Nanobody variants against a halobacterial output domain

The target is a halobacterial output domain-containing protein from Natrialbaceae.

Target sequence: MATEHHRNDIGGNSSTDEQTYVFSPEKAPSLAVVEAVASASETDPTAIPPLYDAIEPDALDATFESASSQPGATRRVSFSYDGFDVTVDGGPAVTVTLE

Starting nanobody, numbered sequentially along the chain: QVQLQESGGGLVQPGGSLRLSCAASGFTSGKTALSWVRQAPGEGREWVSWINEDSGSTYYADSVKGRFTIARDNVKNTLYLLMDSLKSDDTAVYYCAKLVFPPRDGPGKIYWGQGTQVTVSS

Predicted starting complex, target first:
Amino acid sequence: MATEHHRNDIGGNSSTDEQTYVFSPEKAPSLAVVEAVASASETDPTAIPPLYDAIEPDALDATFESASSQPGATRRVSFSYDGFDVTVDGGPAVTVTLE
Amino acid sequence: QVQLQESGGGLVQPGGSLRLSCAASGFTSGKTALSWVRQAPGEGREWVSWINEDSGSTYYADSVKGRFTIARDNVKNTLYLLMDSLKSDDTAVYYCAKLVFPPRDGPGKIYWGQGTQVTVSS
Repeated sequence: MATEHHRNDIGGNSSTDEQTYVFSPEKAPSLAVVEAVASASETDPTAIPPLYDAIEPDALDATFESASSQPGATRRVSFSYDGFDVTVDGGPAVTVTLE
Repeated sequence: QVQLQESGGGLVQPGGSLRLSCAASGFTSGKTALSWVRQAPGEGREWVSWINEDSGSTYYADSVKGRFTIARDNVKNTLYLLMDSLKSDDTAVYYCAKLVFPPRDGPGKIYWGQGTQVTVSS
């Protein structure tokens, strides 16, 4: 069933299946993904499946690290993890979108 | 409550200039950033520019570097986007966004404005 949302917390739309999480630029993308999925499923991060079953975490982090010293770098990686379609965007902050 | 209101959009010719404003109000705790995001018709959203409020560091998408300038007026609590040398590809709705990162681990929150239309057309 649809949940009630405050517009500003989820991008201003009243009904959407996707959830967007934004993390500090210092957060490793692999950790950001785990924390986003844990938040979306309301589960302890230590209790969700290991990320490496879906994507190599060091490879994911390295993809965004090569652009980390240059602002405005736009990288995007998508994969399936723990029942979500995960998209990671590496702009000025680490952005994780779950669908 | 964070409130963001954009203004300054409009119709301009290619090569023209425009200044967008975003009036920001409300208190938040944690590290914050202010940003401009645009969405062209039929496309996804794109981070245009970003300013970290603690360090003052700025960021620009490659598509706008050298043409756009982000600035913040701390007295007026207003974020600006100065757009020069506008091209038709810059046509989009421009949103102001405030990003608030908590002091502990965890995702930040995004607060969005309503958007202002910029149309670059000859």

All structures and binding outcomes here are computed predictions, not measurements.

Variant 1. Phe101Asp replaces a CDR3 ring that rests on target Val22, Phe23 and Ser24. Set against the starting sequence, this variant is a weaker predicted binder. It cannot be placed reliably on the target, probably because a small, charged side chain suits this largely nonpolar patch poorly.

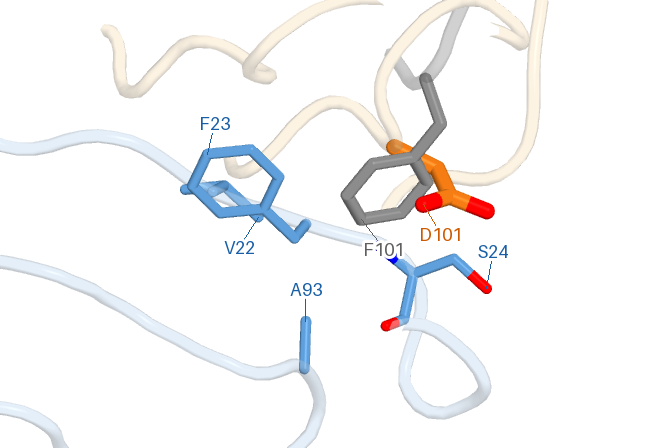
Phe101Asp, with the old side chain gray, the new one orange, and target Val22, Phe23, Ser24 and Ala93 blue. These views use one predicted model apiece and draw its polar contacts as dashes; the text counts only contacts that most of the models share.

Variant 2. Thr32Ile+Ala33Ile+Trp50Ser changes two CDR1 residues without lasting target contacts, and a CDR2 tryptophan lying against target Pro92 and Ala93. In the model, the combination seems to hurt binding badly. No dependable complex emerges. Loss of the broad indole ring is a plausible cause, though the CDR1 mutations may contribute.

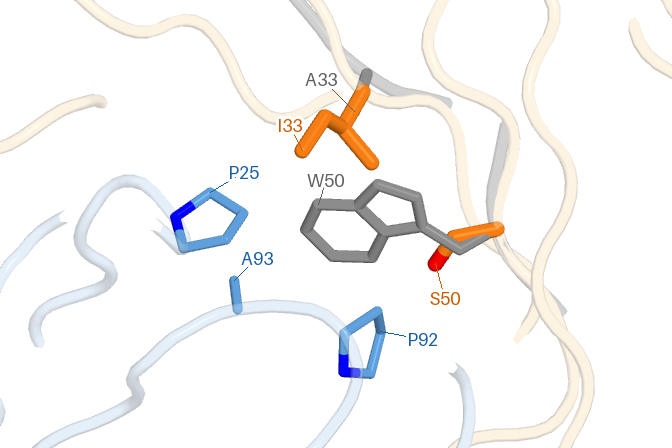
Trp50Ser and Ala33Ile, laid onto the parent pose, with target Pro25, Pro92 and Ala93.

Variant 3. Asp105Gly+Pro107Tyr+Lys109Asn alters CDR3. Binder Asp105 forms a salt bridge with target Lys27 but sits near the like-charged Glu35, binder Pro107 contacts target Tyr21 and Phe23, and binder Lys109 has no steady partner. The predicted effect on binding is favorable, and this becomes the parent sequence. Binder Tyr107 keeps the aromatic contacts and hydrogen-bonds to target Ser39, while Gly105 and Asn109 make no lasting contact. As the nanobody shifts, its Leu99 moves from target Val22 to Pro92, its Phe101 reaches target Pro25, and its Gly106 loses a backbone hydrogen bond to target Glu35. Relief of charge repulsion may help, but no mutation is isolated here.

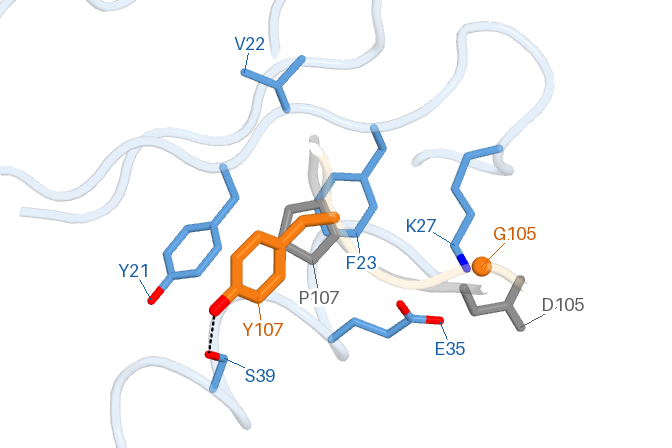
Pro107Tyr and Asp105Gly with target Tyr21, Phe23, Lys27, Glu35 and Ser39.

Variant 4. Gly106Met adds a side chain to a CDR3 position that only grazes target Phe23 and Glu35. The modeled complex suggests that binding hardly changes, and the parent sequence stays. The methionine brushes the same residues plus target Lys27 and Ser39, while binder Tyr107 loses its hydrogen bond. The flexible chain appears to fit without adding useful packing.

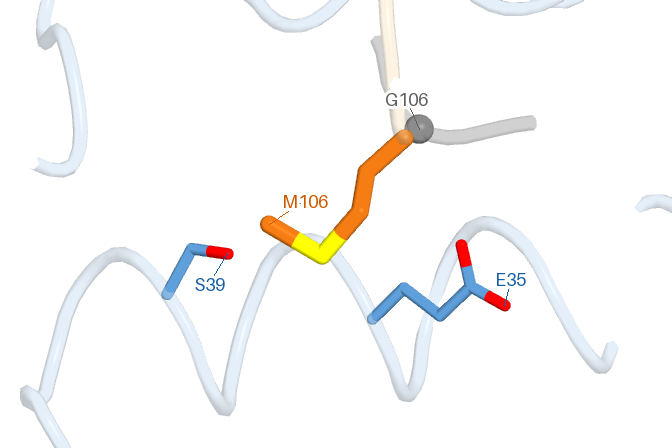
Gly106Met with target Glu35 and Ser39.

Variant 5. Trp50Gln removes the CDR2 ring, which now covers target Gly91 and Pro92. This mutation tends to worsen predicted binding sharply. The model finds no convincing arrangement, suggesting that a polar amide cannot replace the indole's wide, flat surface.

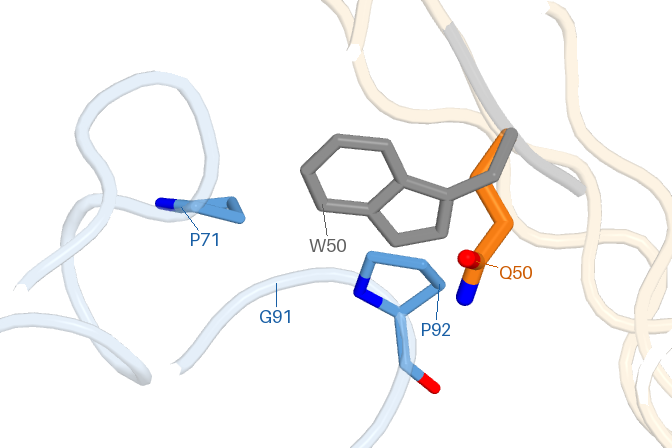
Trp50Gln, laid onto the parent pose, with target Pro71, Gly91 and Pro92.

Variant 6. Lys31Pro+Trp50Ser+Ile110Val spans all three CDRs. Binder Lys31 has no steady partner in this parent, Trp50 meets target Gly91 and Pro92, and binder Ile110 touches target Val22. The variant is expected to bind far more weakly than the parent sequence. Its placement is uncertain. Losing the tryptophan could be enough, so the other mutations cannot be judged.

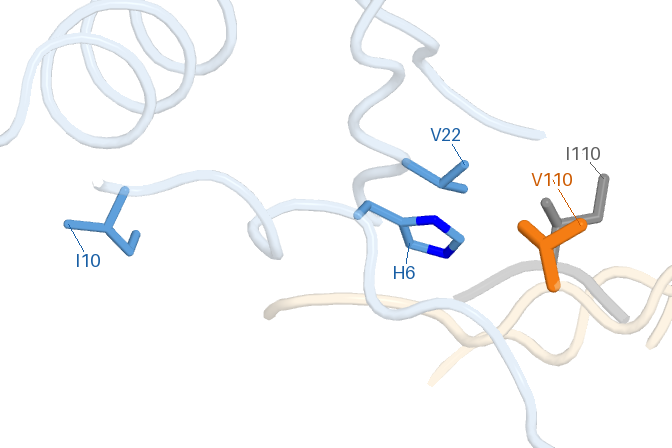
Ile110Val with target His6, Ile10 and Val22.

Variant 7. Phe101Arg replaces the CDR3 ring that now contacts target Val22, Phe23, Ser24, Pro25 and Ala93. Set against the parent sequence, this variant is a much weaker predicted binder, with no well-defined complex. Since both charges fare poorly here, the site probably needs a nonpolar surface.

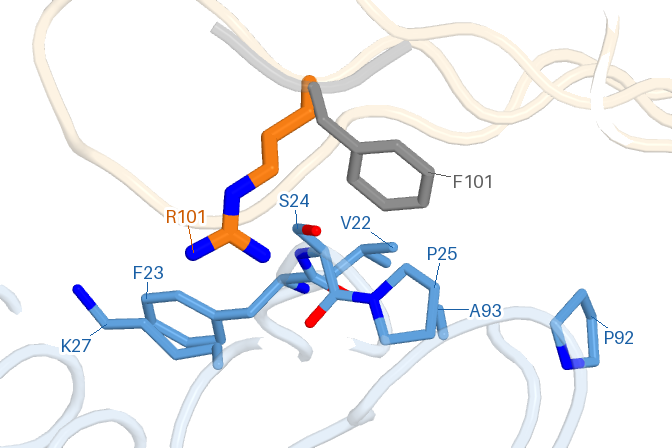
Phe101Arg, laid onto the parent pose, with target Val22, Phe23, Ser24, Pro25 and Ala93.

Variant 8. Tyr59Ile+Tyr107Phe+Ile110Glu changes the binder's contacts with, respectively, target Pro71, the Tyr21/Phe23/Ser39 patch and Val22. The set seems to hurt modeled binding severely, and the new contacts cannot be assigned. A carboxylate beside the target's valine is a likely liability, although the lost ring at position 59 or hydroxyl at 107 may also matter.

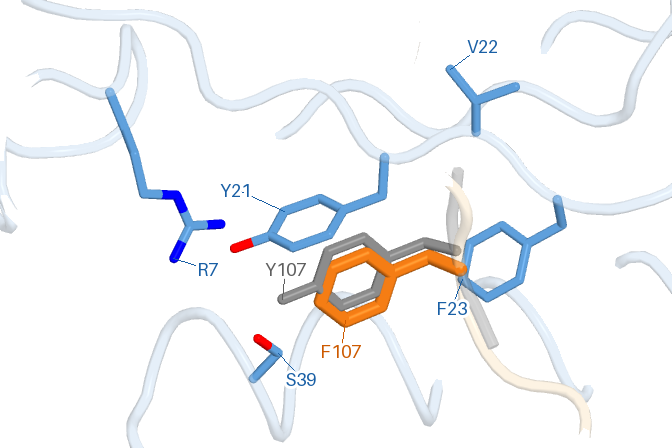
Tyr107Phe with target Tyr21, Val22, Phe23 and Ser39.

Variant 9. Tyr107Pro restores the starting residue where tyrosine leans on target Tyr21 and Phe23 and hydrogen-bonds to Ser39. The computed effect on binding is favorable, and this becomes the parent sequence. Proline keeps both aromatic contacts, and its rigidity may shape the loop well enough to outweigh the lost bond. In the shifted pose, binder Trp47, Trp50 and Tyr59 gain target Val22, Ala93 and Gly91, respectively. Binder Trp50 leaves target Gly91, binder Tyr59 leaves target Pro71, and binder Asp62 loses a backbone bond to target Gly72. Only Asp105Gly+Lys109Asn now differs from the start, so that pair jointly accounts for the predicted gain so far.

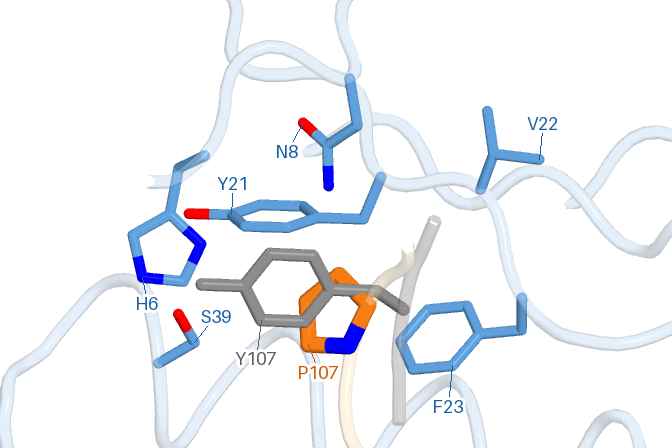
Tyr107Pro with target Tyr21, Val22, Phe23 and Ser39.

Variant 10. Trp50Asn+Tyr59Arg+Phe101Leu removes two CDR2 rings from the target's Gly91 to Ala93 loop and a CDR3 ring from its Val22 to Ser24 stretch. The model suggests that this greatly loosens binding, and it yields no trustworthy pose. Lost aromatic packing is the likely reason, but the individual costs are unknown.

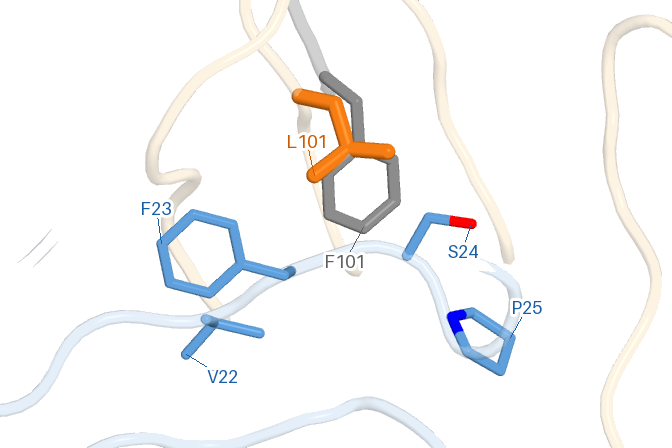
Phe101Leu with target Val22, Phe23, Ser24 and Pro25.

Variant 11. Gly106Trp replaces a glycine whose backbone again hydrogen-bonds to target Glu35. This mutation tends to worsen predicted binding greatly. The tryptophan lies against target Tyr21, Phe23, Glu35, Ala36 and Ser39, but the nanobody sits differently. Flexible methionine is tolerated in an earlier parent, so the trouble may be rigid bulk that displaces the rest of the interface.

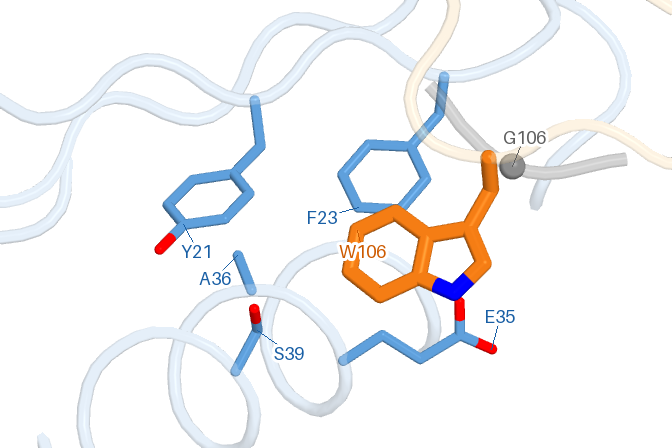
Gly106Trp, with the parent laid onto the new pose, beside target Tyr21, Phe23, Glu35, Ala36 and Ser39.

Variant 12. Trp50Ser, alone this time, takes the indole away from target Pro92 and Ala93. The variant is expected to bind much more weakly than the parent sequence. It has no reliable docking position, presumably because serine is too small and polar to cover that loop.

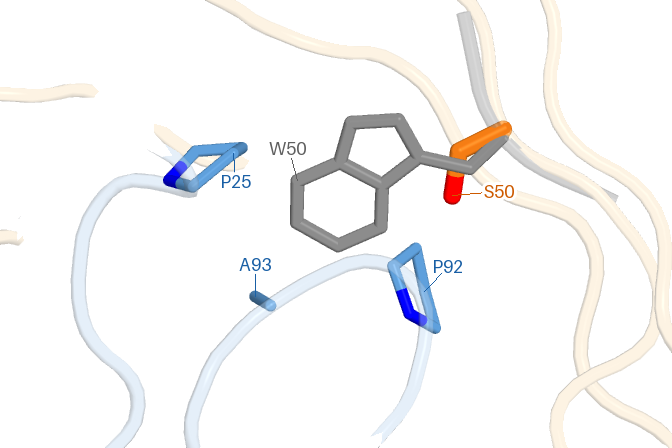
Trp50Ser, laid onto the parent pose, with target Pro25, Pro92 and Ala93.

Variant 13. Trp50Ser+Asn52Asp+Asn109Lys removes the same ring, along with binder Asn52, which skims target Pro25, and binder Asn109, which lacks a steady contact. Set against the parent sequence, this is a far weaker predicted binder. Its contacts are unresolved. Trp50Ser alone could explain the result, and the added charges do not rescue it.

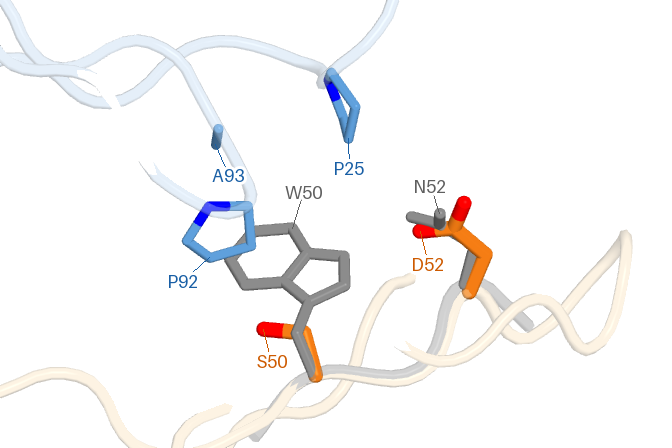
Trp50Ser and Asn52Asp, laid onto the parent pose, with target Pro25, Pro92 and Ala93.

Variant 14. Tyr59Ile+Pro107Ser+Asn109Ser replaces the tyrosine on target Gly91 and Pro92, the proline on target Tyr21 and Phe23, and an unengaged asparagine. Together they seem to hurt predicted binding badly. The model settles on no clear complex, perhaps because packing is reduced in both CDR2 and CDR3.

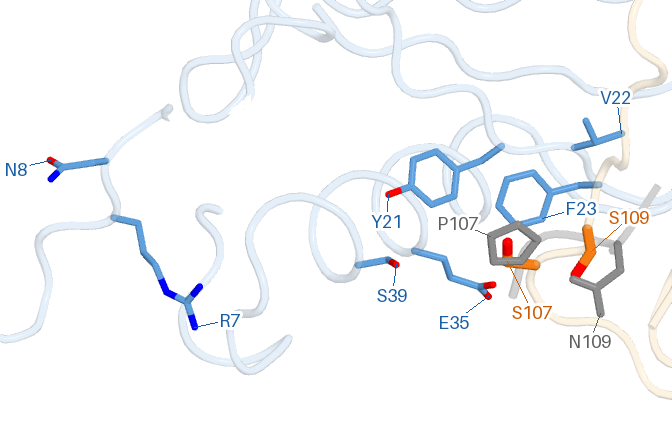
Pro107Ser and Asn109Ser with target Tyr21, Val22, Phe23, Glu35 and Ser39.

Variant 15. Trp50Leu+Phe101Asn+Pro107Val changes the residues that meet, in turn, target Pro92 and Ala93, Val22 to Ser24, and Tyr21 and Phe23. The computed effect on binding is strongly detrimental, with no credible placement. The loss of both rings is the likeliest cause, given the single mutations at those positions.

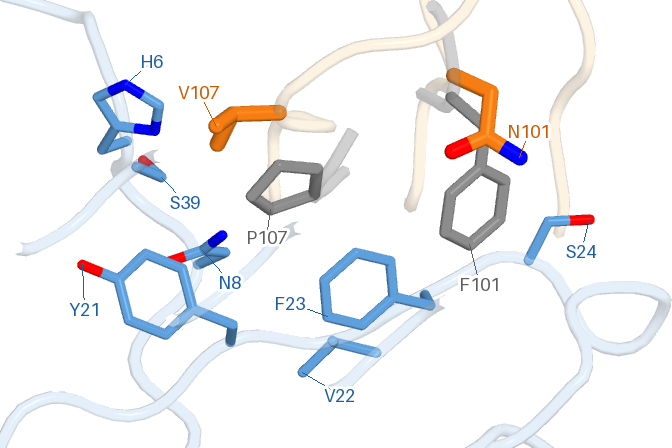
Phe101Asn and Pro107Val, laid onto the parent pose, with target Tyr21, Val22, Phe23 and Ser24.

Variant 16. Gly108Ala adds a methyl group where the CDR3 backbone hydrogen-bonds to the backbone of target Val22. The modeled complex suggests much tighter binding, and this becomes the parent sequence. The bond persists and the pose adjusts: binder Trp47 gains target Ala93, binder Trp50 gains target Val22 and Ser24, and binder Tyr59 leaves target Gly91. Alanine makes no new contact itself. It may instead restrict the backbone to a shape that pairs well with the target strand.

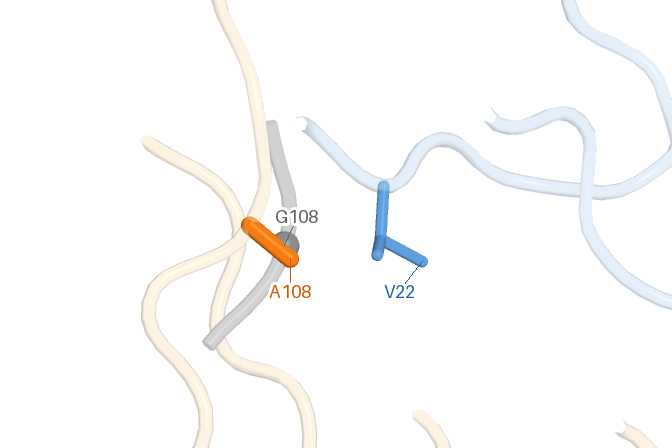
Gly108Ala with target Val22.

Variant 17. Trp50Leu+Tyr59His+Phe101Gln replaces three aromatic residues. The tryptophan covers target Val22, Ser24, Pro25 and Ala93, and the phenylalanine meets target Phe23 and Ser24. The tyrosine touches target Pro25, Glu26 and Pro92 and hydrogen-bonds to that glutamate. The combination tends to worsen predicted binding severely. No stable placement is found, probably because smaller side chains cannot fill the same space.

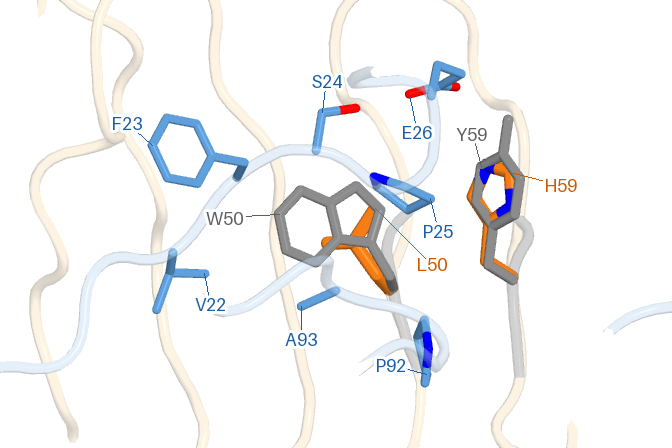
Tyr59His and Trp50Leu, laid onto the parent pose, with target Val22, Ser24, Pro25, Glu26, Pro92 and Ala93.

Variant 18. Leu99Tyr enlarges a CDR3 side chain that touches target Val22. The variant is expected to bind far more weakly than the parent sequence. Tyrosine still reaches the valine, but the nanobody shifts: its Trp47 loses target Val22 and Ala93, and its Trp50 loses target Ser24. The larger ring may wedge the neighboring tryptophans away.

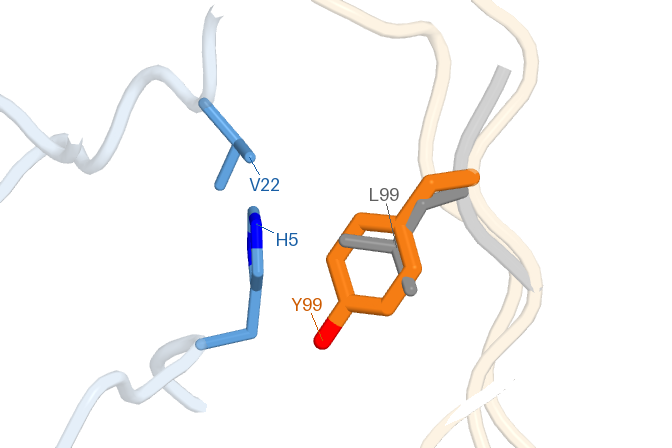
Leu99Tyr, with the parent laid onto the new pose, beside target His5 and Val22.

The highest-ranked design is variant 16, carrying Asp105Gly+Gly108Ala+Lys109Asn. Its predicted binding is far better than the start's, and its interface is modeled with confidence.

Final sequence: QVQLQESGGGLVQPGGSLRLSCAASGFTSGKTALSWVRQAPGEGREWVSWINEDSGSTYYADSVKGRFTIARDNVKNTLYLLMDSLKSDDTAVYYCAKLVFPPRGGPANIYWGQGTQVTVSS

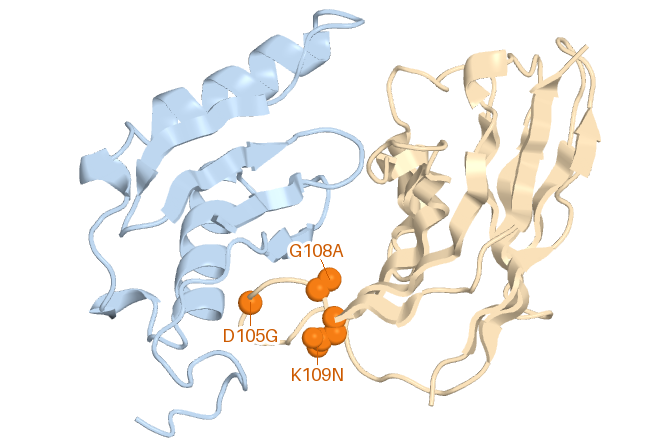
The final complex, with the target pale blue, the binder pale orange and side chains that differ from the start as orange spheres.

Against this target, the predictions favor an aromatic and aliphatic surface over the Tyr21 to Pro25 stretch and the Pro92/Ala93 loop. Binder Trp50 and Phe101 have the clearest support, since every variant replacing either ranks lower. Binder Trp47, Leu99 and Ile110 gather around target Val22, with leucine preferred to tyrosine at 99. In the final model, binder Asn52 and Tyr59 hydrogen-bond to target Glu26, and binder Asp62 forms a salt bridge with target Arg75, though none of these is tested alone.

In CDR3, the predictions favor compact residues: Gly106 bonding through its backbone to target Glu35, Pro107 against target Tyr21 and Phe23, and Ala108 pairing with the backbone of target Val22. Binder Gly105 and Asn109 are favored as a pair. The changes to avoid are charge at 101, smaller polar residues at 50, and bulky rings at 99 or 106, which can touch the target yet appear to push the rest of the binder out of place.